The target is a muconolactone isomerase domain-containing protein from a Myxococcales bacterium.

Target sequence: MRFLVISRQKPGLNDTQKQGLYQAVTAFHTNPGAVKVEADYALADRSGSYSVVDVPDRATLDAKMAAFAPFVTTEVLEVMPAAQG

Starting nanobody, numbered sequentially along the chain: QVQLQESGGGLVQAGDSLRLSCAASGRTDSIKLMGWFRQAPGKEREFVAGIIRSFGVTHYADFVKGRFTISRDNVKNTVYLQMNSLKPEDTAVYYCAAIARVYDSGAYRPEPYWGQGTQVTVSS

The predicted pose of the binder on its target:
């Protein structure tokens, strides 16, 4: 299943919470598990990211995204290739 | 691929400041994280400071105690380590590191990259 994941940093994070976000991002990049990142982009103002991921199911994605919930808001949209071949 | 080049090391006295720079080149748009590690002779390489691209947040090892600051130039693909109140125990080779996404077999995989290091020597 392929998803567009839109993540934005919550307003008003203190320094401890920002360190927590750093650790969550680092942990994901070190061990993404079954989440295959097909594309991602940082927003130019550094407020968040847009990612396209391929995962076995929605539950796998939700489990990985749980670590970010204290620090970011997330929108998840199921997507498909625009062209058929 | 990504290449990292450190600069700004040297010999200084205890209490002095130094600013290290790390210039990234190549496919720098693939970089997710950048940071600094250090290695003293006969010791293991240890984390000093890091910065993530997407959220602009930073992290420091406990021994930094507010003496070092990592920053990034938004126009350049360069990160800096401002080192203040240097101590003899800060003597080490300082390495720039990055984690980038590398395209392999139809997917992106995280891949670490290292610079060659810059020597910082702090005399008492």

The structures and binding effects described here are all computational predictions, not measurements.

## Candidate 1: CDR1 and CDR2

Q: What happens when the nanobody takes L33→Y, R53→K, S54→N and V57→E? V57 rests against the target's K18, L21 and Y22, and S54 against its A42, while L33 and R53 make only glancing contact.

A: Predicted binding is weaker, and no reliable pose emerges, so the starting design remains the current lead. A charged glutamate may suit valine's largely nonpolar site poorly, but any of the four changes could be responsible.

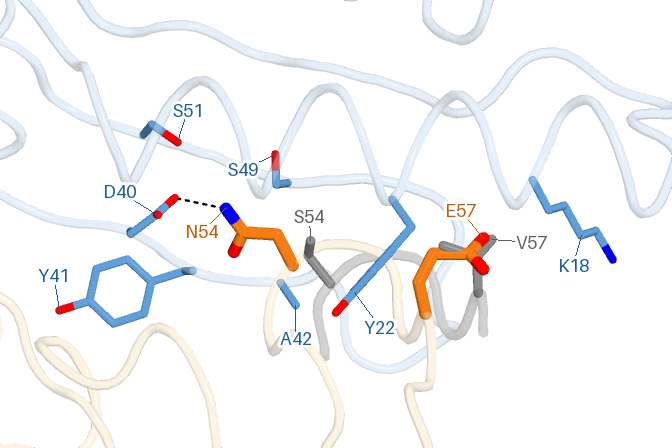
V57→E and S54→N near target K18, Y22 and A42, with old side chains gray, new ones orange and target residues blue. Each close-up shows one of several predicted models, with close polar atoms joined by dashes; some don't hold up in repeat predictions, and the text doesn't count them.

## Candidate 2: Lysine at 55

Q: How does F55→K fare? This CDR2 phenylalanine nestles among the target's Q9, L21, V25, G48 and V72.

A: The calculation disfavors it and finds no convincing pose. Burying a charge among mostly hydrophobic neighbors is probably costly.

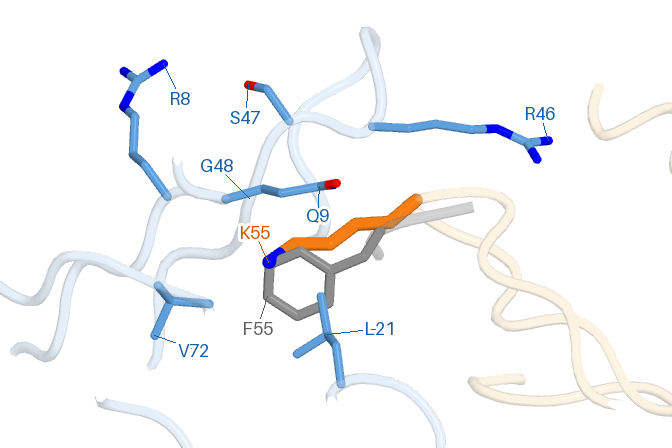
F55→K, overlaid on the lead's pose, near target Q9, L21 and V72.

## Candidate 3: Four neighbors in CDR2

Q: What about R53→L, S54→I, F55→S and G56→S? R53 and G56 graze the target's R46, S54 meets its A42, and F55 occupies the patch around its L21.

A: This candidate is expected to be a weaker binder, with an uncertain pose. Trading the phenyl ring for a small polar group is a plausible cause, though that change is not isolated.

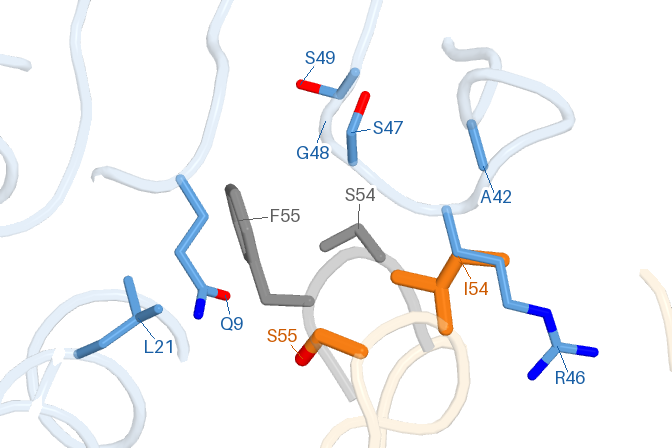
F55→S and S54→I near target Q9, L21 and A42.

## Candidate 4: Tryptophan at 101

Q: What does R101→W do in CDR3? The arginine lies against the target's D40 and hydrogen-bonds to its backbone.

A: It is predicted to boost binding, and this becomes the current lead. W101 contacts the target's F28, H29, V37 and D40 and hydrogen-bonds to the H29 backbone, while the nanobody's P110 gains contact with target T30. The broad indole ring probably fits between helix and strand better than a flexible, charged chain.

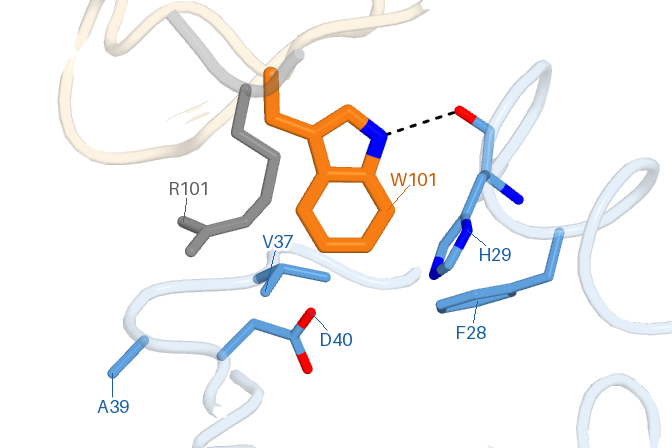
R101→W near target F28, H29, V37 and D40.

## Candidate 5: Glutamine at 55

Q: How does F55→Q compare? In the current lead, F55 touches the target's S7, L21, V25, G48 and V72, and its backbone hydrogen-bonds to target Q9.

A: Predicted binding is much weaker, with no dependable pose. Glutamine is uncharged, so the problem here seems to extend beyond charge to losing a hydrophobic side chain.

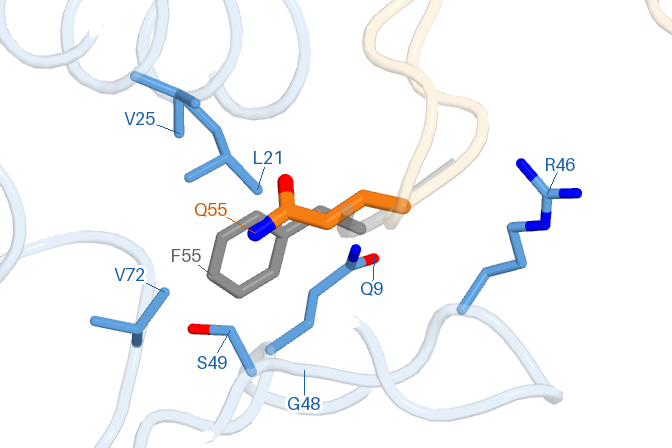
F55→Q, overlaid on the lead's pose, near target L21, V25 and V72.

## Candidate 6: Tyrosine at 107

Q: What follows from A107→Y, where a CDR3 alanine touches the target's K36?

A: The candidate is expected to be a much stronger binder and takes over as the current lead. Y107 still meets K36, and the nanobody's Y108 gains contact with target A39. A ring may cover the lysine's hydrocarbon stem better than a methyl group, though the contacts only partly explain so large a gain.

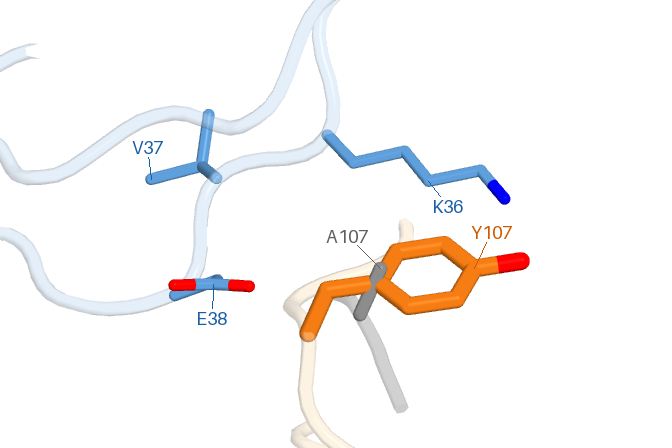
A107→Y near target K36, V37 and E38.

## Candidate 7: Phenylalanine at 103

Q: What is the effect of Y103→F, at a tyrosine that only brushes the target's E38?

A: Predicted binding is about the same, so the lead stands. F103 brushes E38 too, suggesting that the hydroxyl contributes little.

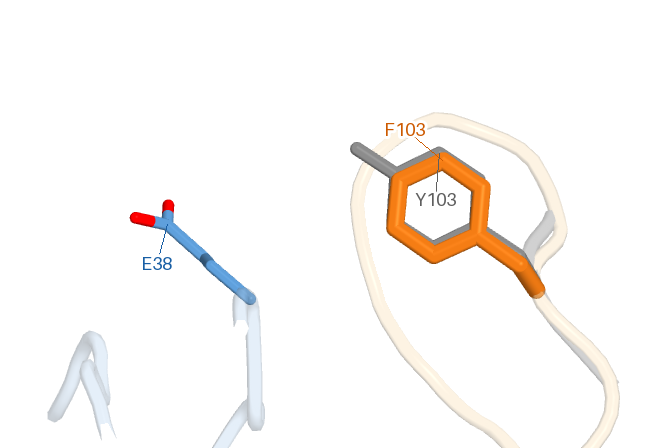
Y103→F beside target E38.

## Candidate 8: Two leucines

Q: How do F55→L and V57→L fare together? F55 sits in the target's L21 and V25 patch, and V57 leans on its K18 and Y22.

A: The pair is favored by the calculation and carried forward. L55 touches the patch only lightly, while L57 reaches target L21 as well as K18 and Y22. The nanobody's T58 backbone and H59 gain hydrogen bonds to target Q19, and its I52 meets target T26, although its F47 leaves target Y22. CDR2 may settle better along the helix, but neither leucine can be credited alone.

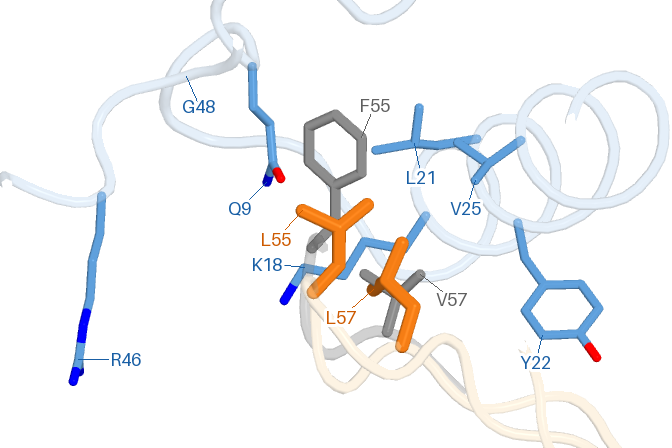
F55→L and V57→L near target K18, L21, Y22 and V25.

## Candidate 9: Across three loops

Q: What comes of L33→P, I52→V, W101→R and Y108→N? L33 and I52 contact the target helix around T26, and W101 lies between helix and strand. Y108 rests along target V37, E38 and A39, with a backbone-to-backbone hydrogen bond to V37.

A: The set is predicted to diminish binding sharply, and no trustworthy pose results. Undoing candidate 4's tryptophan probably contributes, and the other three changes may cost further packing.

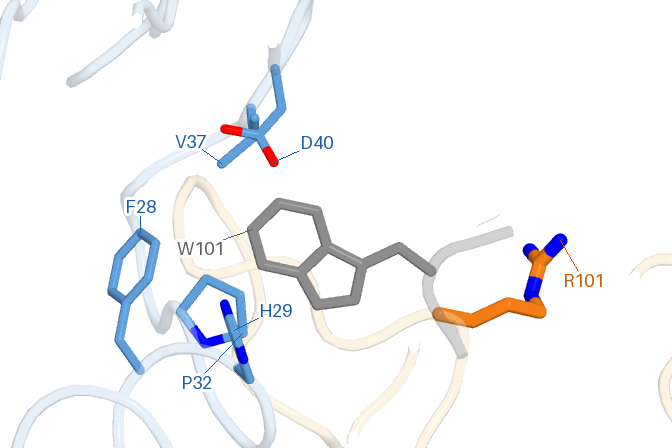
W101→R, overlaid on the lead's pose, near target F28, H29 and V37.

## Candidate 10: Two CDR3 positions

Q: What about W101→N with Y103→R? W101 contacts the target's F28, H29, V37 and D40, while Y103 skims its E38.

A: The calculation strongly disfavors them. N101 barely reaches D40, and CDR2 loses its hydrogen bonds to target Q19. R103 gains one to the target's E38 backbone, apparently too little to replace the ring's packing.

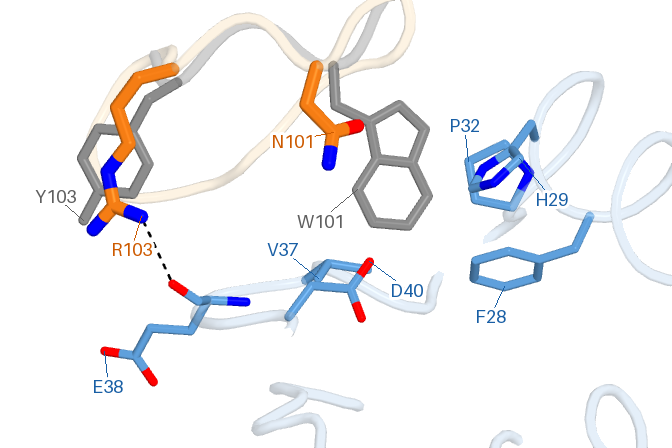
W101→N and Y103→R near target F28, H29, V37 and E38.

## Candidate 11: Changes in every CDR

Q: How do L33→N, R53→L, G56→D and I99→L perform? L33 lies against the target's T26 and H29, I99 grazes its H29 and T30, and R53 and G56 have no consistent contact.

A: Predicted binding is stronger, and all four enter the current lead. N33 hydrogen-bonds to T26 and H29, and L99 packs against H29 and T30. The L53 backbone hydrogen-bonds to target R46, which D56 just brushes. The nanobody's W101 gains target P32, while its I52 loses T26. Pairing a polar residue with threonine and histidine may help, as may removing a positive charge near R46, but the effects are not separated.

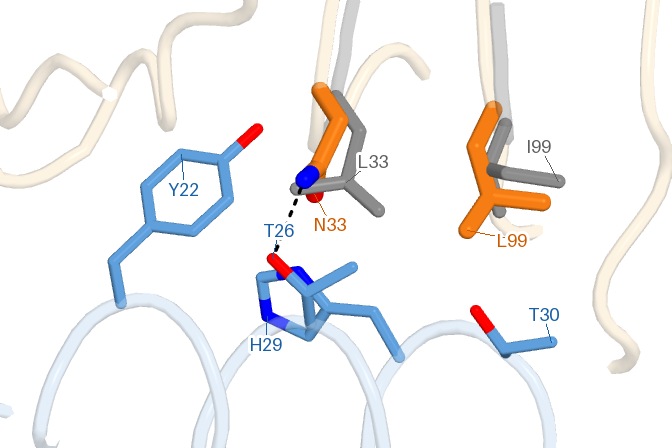
L33→N and I99→L near target T26, H29 and T30.

## Candidate 12: Isoleucine at 99

Q: What happens with the reversal L99→I, where leucine meets the target's H29 and T30?

A: Predicted binding hardly moves, and L99 stays. Isoleucine now makes the same contacts, so this position probably does not explain the previous gain.

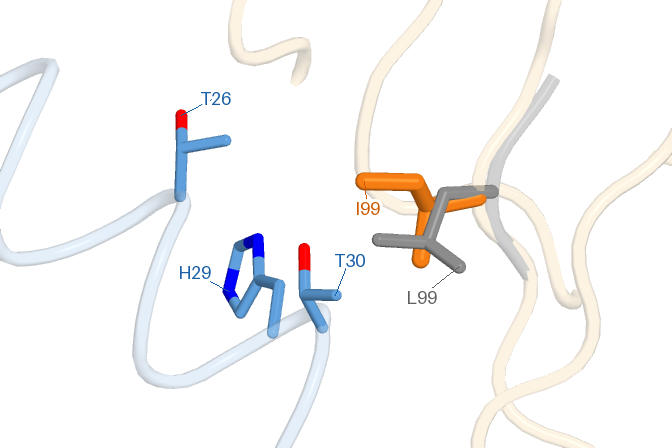
L99→I near target H29 and T30.

## Candidate 13: Serine at 56

Q: What does D56→S do, at an aspartate in light contact with the target's R46?

A: The calculation rates the two about equally, and D56 is kept. Serine touches R46 just as lightly, so the negative charge seems dispensable.

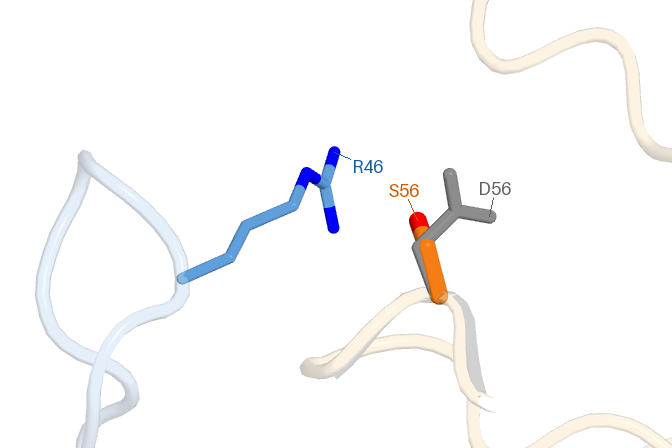
D56→S beside target R46.

## Candidate 14: Glycine at 55

Q: How about L55→G? The leucine only grazes the target's Q9, L21, V25 and R46.

A: This is expected to be a far weaker binder, with no well-defined pose. Such light contacts do not explain the drop. Leucine may shield the hydrophobic patch, or glycine may make the loop too flexible.

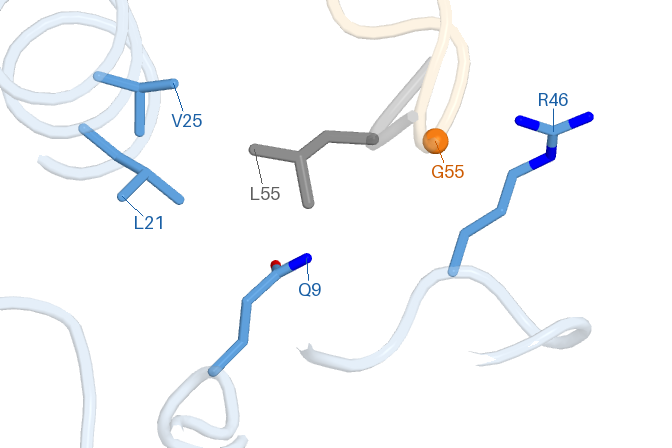
L55→G, overlaid on the lead's pose, near target Q9, L21 and V25.

## Candidate 15: Tyrosine at 32

Q: What is the effect of K32→Y in CDR1? The lysine lies against the target's H29 and forms a salt bridge with its D40.

A: It is predicted to diminish binding. Y32 keeps the H29 contact but cannot form the salt bridge, which is the likely cost. Hydrogen bonds also shift: the nanobody's N33 trades target H29 for Y22, its T58 loses target Q19, and its S54 gains target R46.

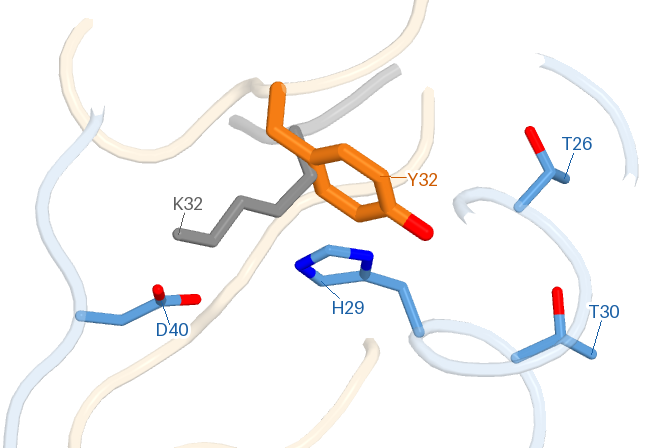
K32→Y near target H29 and D40.

## Candidate 16: Glycine at 101

Q: Where does W101→G lead? The tryptophan touches the target's F28, H29, P32, V37 and D40.

A: Predicted binding is far weaker. G101 makes no lasting contact, and CDR2's hydrogen bonds to target Q19 disappear. A new salt bridge from the nanobody's D56 to target R46 does not compensate, which supports the ring's role as an anchor.

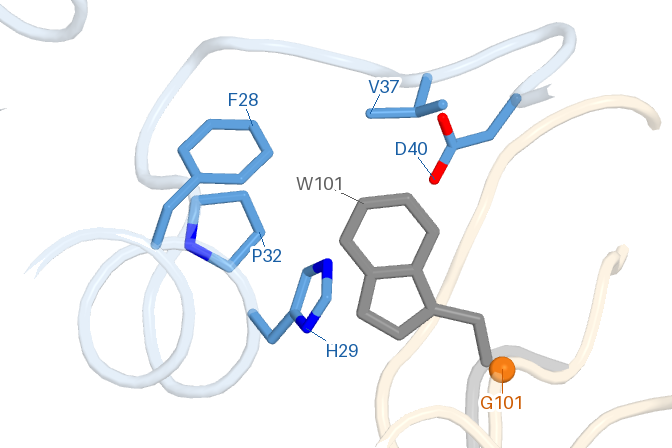
W101→G near target F28, H29, P32 and V37.

## Candidate 17: Along helix and strand

Q: How do N33→Y, G50→R, L99→F and Y107→K fare? N33 hydrogen-bonds to the target's T26 and H29, G50 skims its Y22, L99 meets its H29 and T30, and Y107 its K36.

A: The combination is heavily disfavored by the calculation. Y33 still engages T26 and H29, and R50 barely meets Y22, but F99 and K107 lose steady contact. Lysine may be repelled by K36 and phenylalanine may be too bulky, though neither is tested alone.

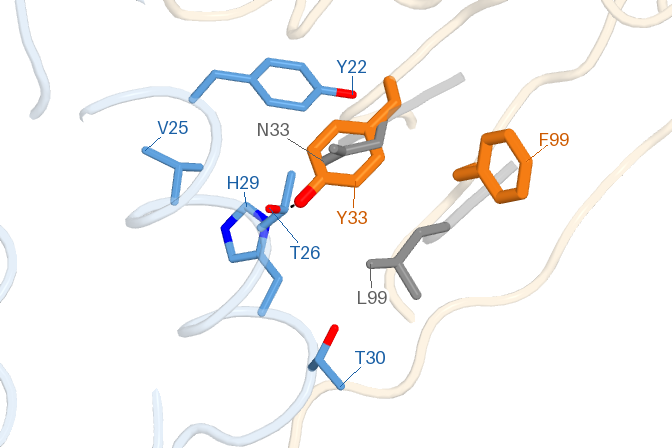
N33→Y and L99→F near target T26, H29 and T30.

## Candidate 18: Proline and three others

Q: What about G50→R, L53→N, L55→P and L57→F? G50 and L55 touch the target helix lightly, the L53 backbone bonds to target R46, and L57 rests on target K18, L21 and Y22.

A: Expected binding is much weaker, and the pose is unresolved. Proline could distort CDR2, or the larger residues at 50 and 57 could crowd the helix.

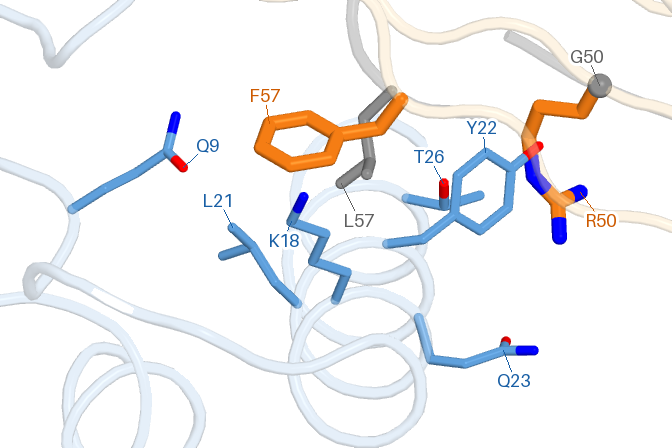
L57→F and G50→R, overlaid on the lead's pose, near target K18, L21 and Y22.

## Candidate 19: Glutamate at 33

Q: What does N33→E do, where asparagine hydrogen-bonds to the target's T26 and H29?

A: Predicted binding is essentially unchanged, and N33 stays. E33 bonds to both residues and packs against them, so either polar side chain seems to serve.

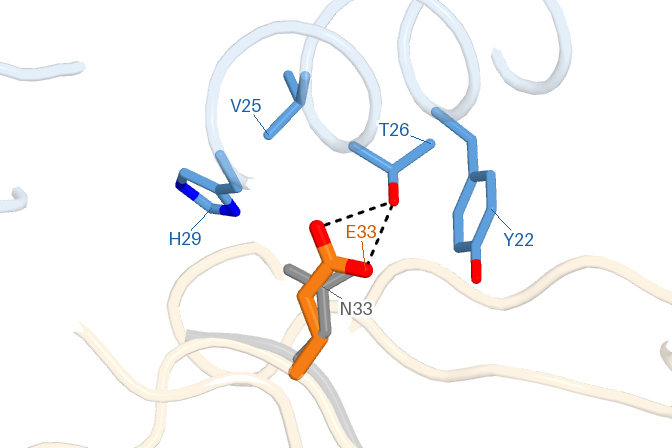
N33→E near target T26 and H29.

## What this target wants

The best design overall is candidate 11, carrying L33→N, R53→L, F55→L, G56→D, V57→L, I99→L, R101→W and A107→Y. It is expected to be a much stronger binder than the start, and its interface is modelled with confidence.

Final sequence: QVQLQESGGGLVQAGDSLRLSCAASGRTDSIKNMGWFRQAPGKEREFVAGIILSLDLTHYADFVKGRFTISRDNVKNTVYLQMNSLKPEDTAVYYCAALAWVYDSGYYRPEPYWGQGTQVTVSS

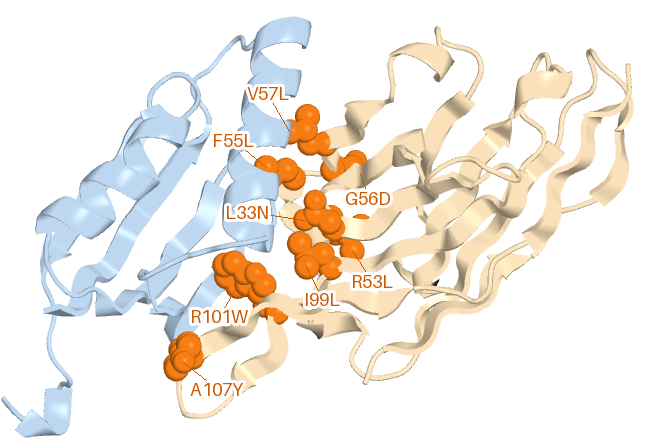
The final complex, with the target pale blue, the nanobody pale orange and side chains that differ from the start as orange spheres.

The predictions most clearly favor two aromatic residues in CDR3: tryptophan at 101, against the target's F28, H29 and V37, and tyrosine at 107, against its K36. Beside them, the nanobody's Y108 pairs with the target strand. In CDR2 they favor hydrophobic side chains at 55 and 57 along the target's L21 and Y22, with T58 and H59 bonding to its Q19. In CDR1 they favor lysine at 32 opposite target D40, and accept asparagine or glutamate at 33.

The calculation tolerates leucine or isoleucine at 99, aspartate or serine at 56, and tyrosine or phenylalanine at 103. It argues against shrinking W101, giving up the K32 salt bridge, or putting a polar residue or glycine at 55.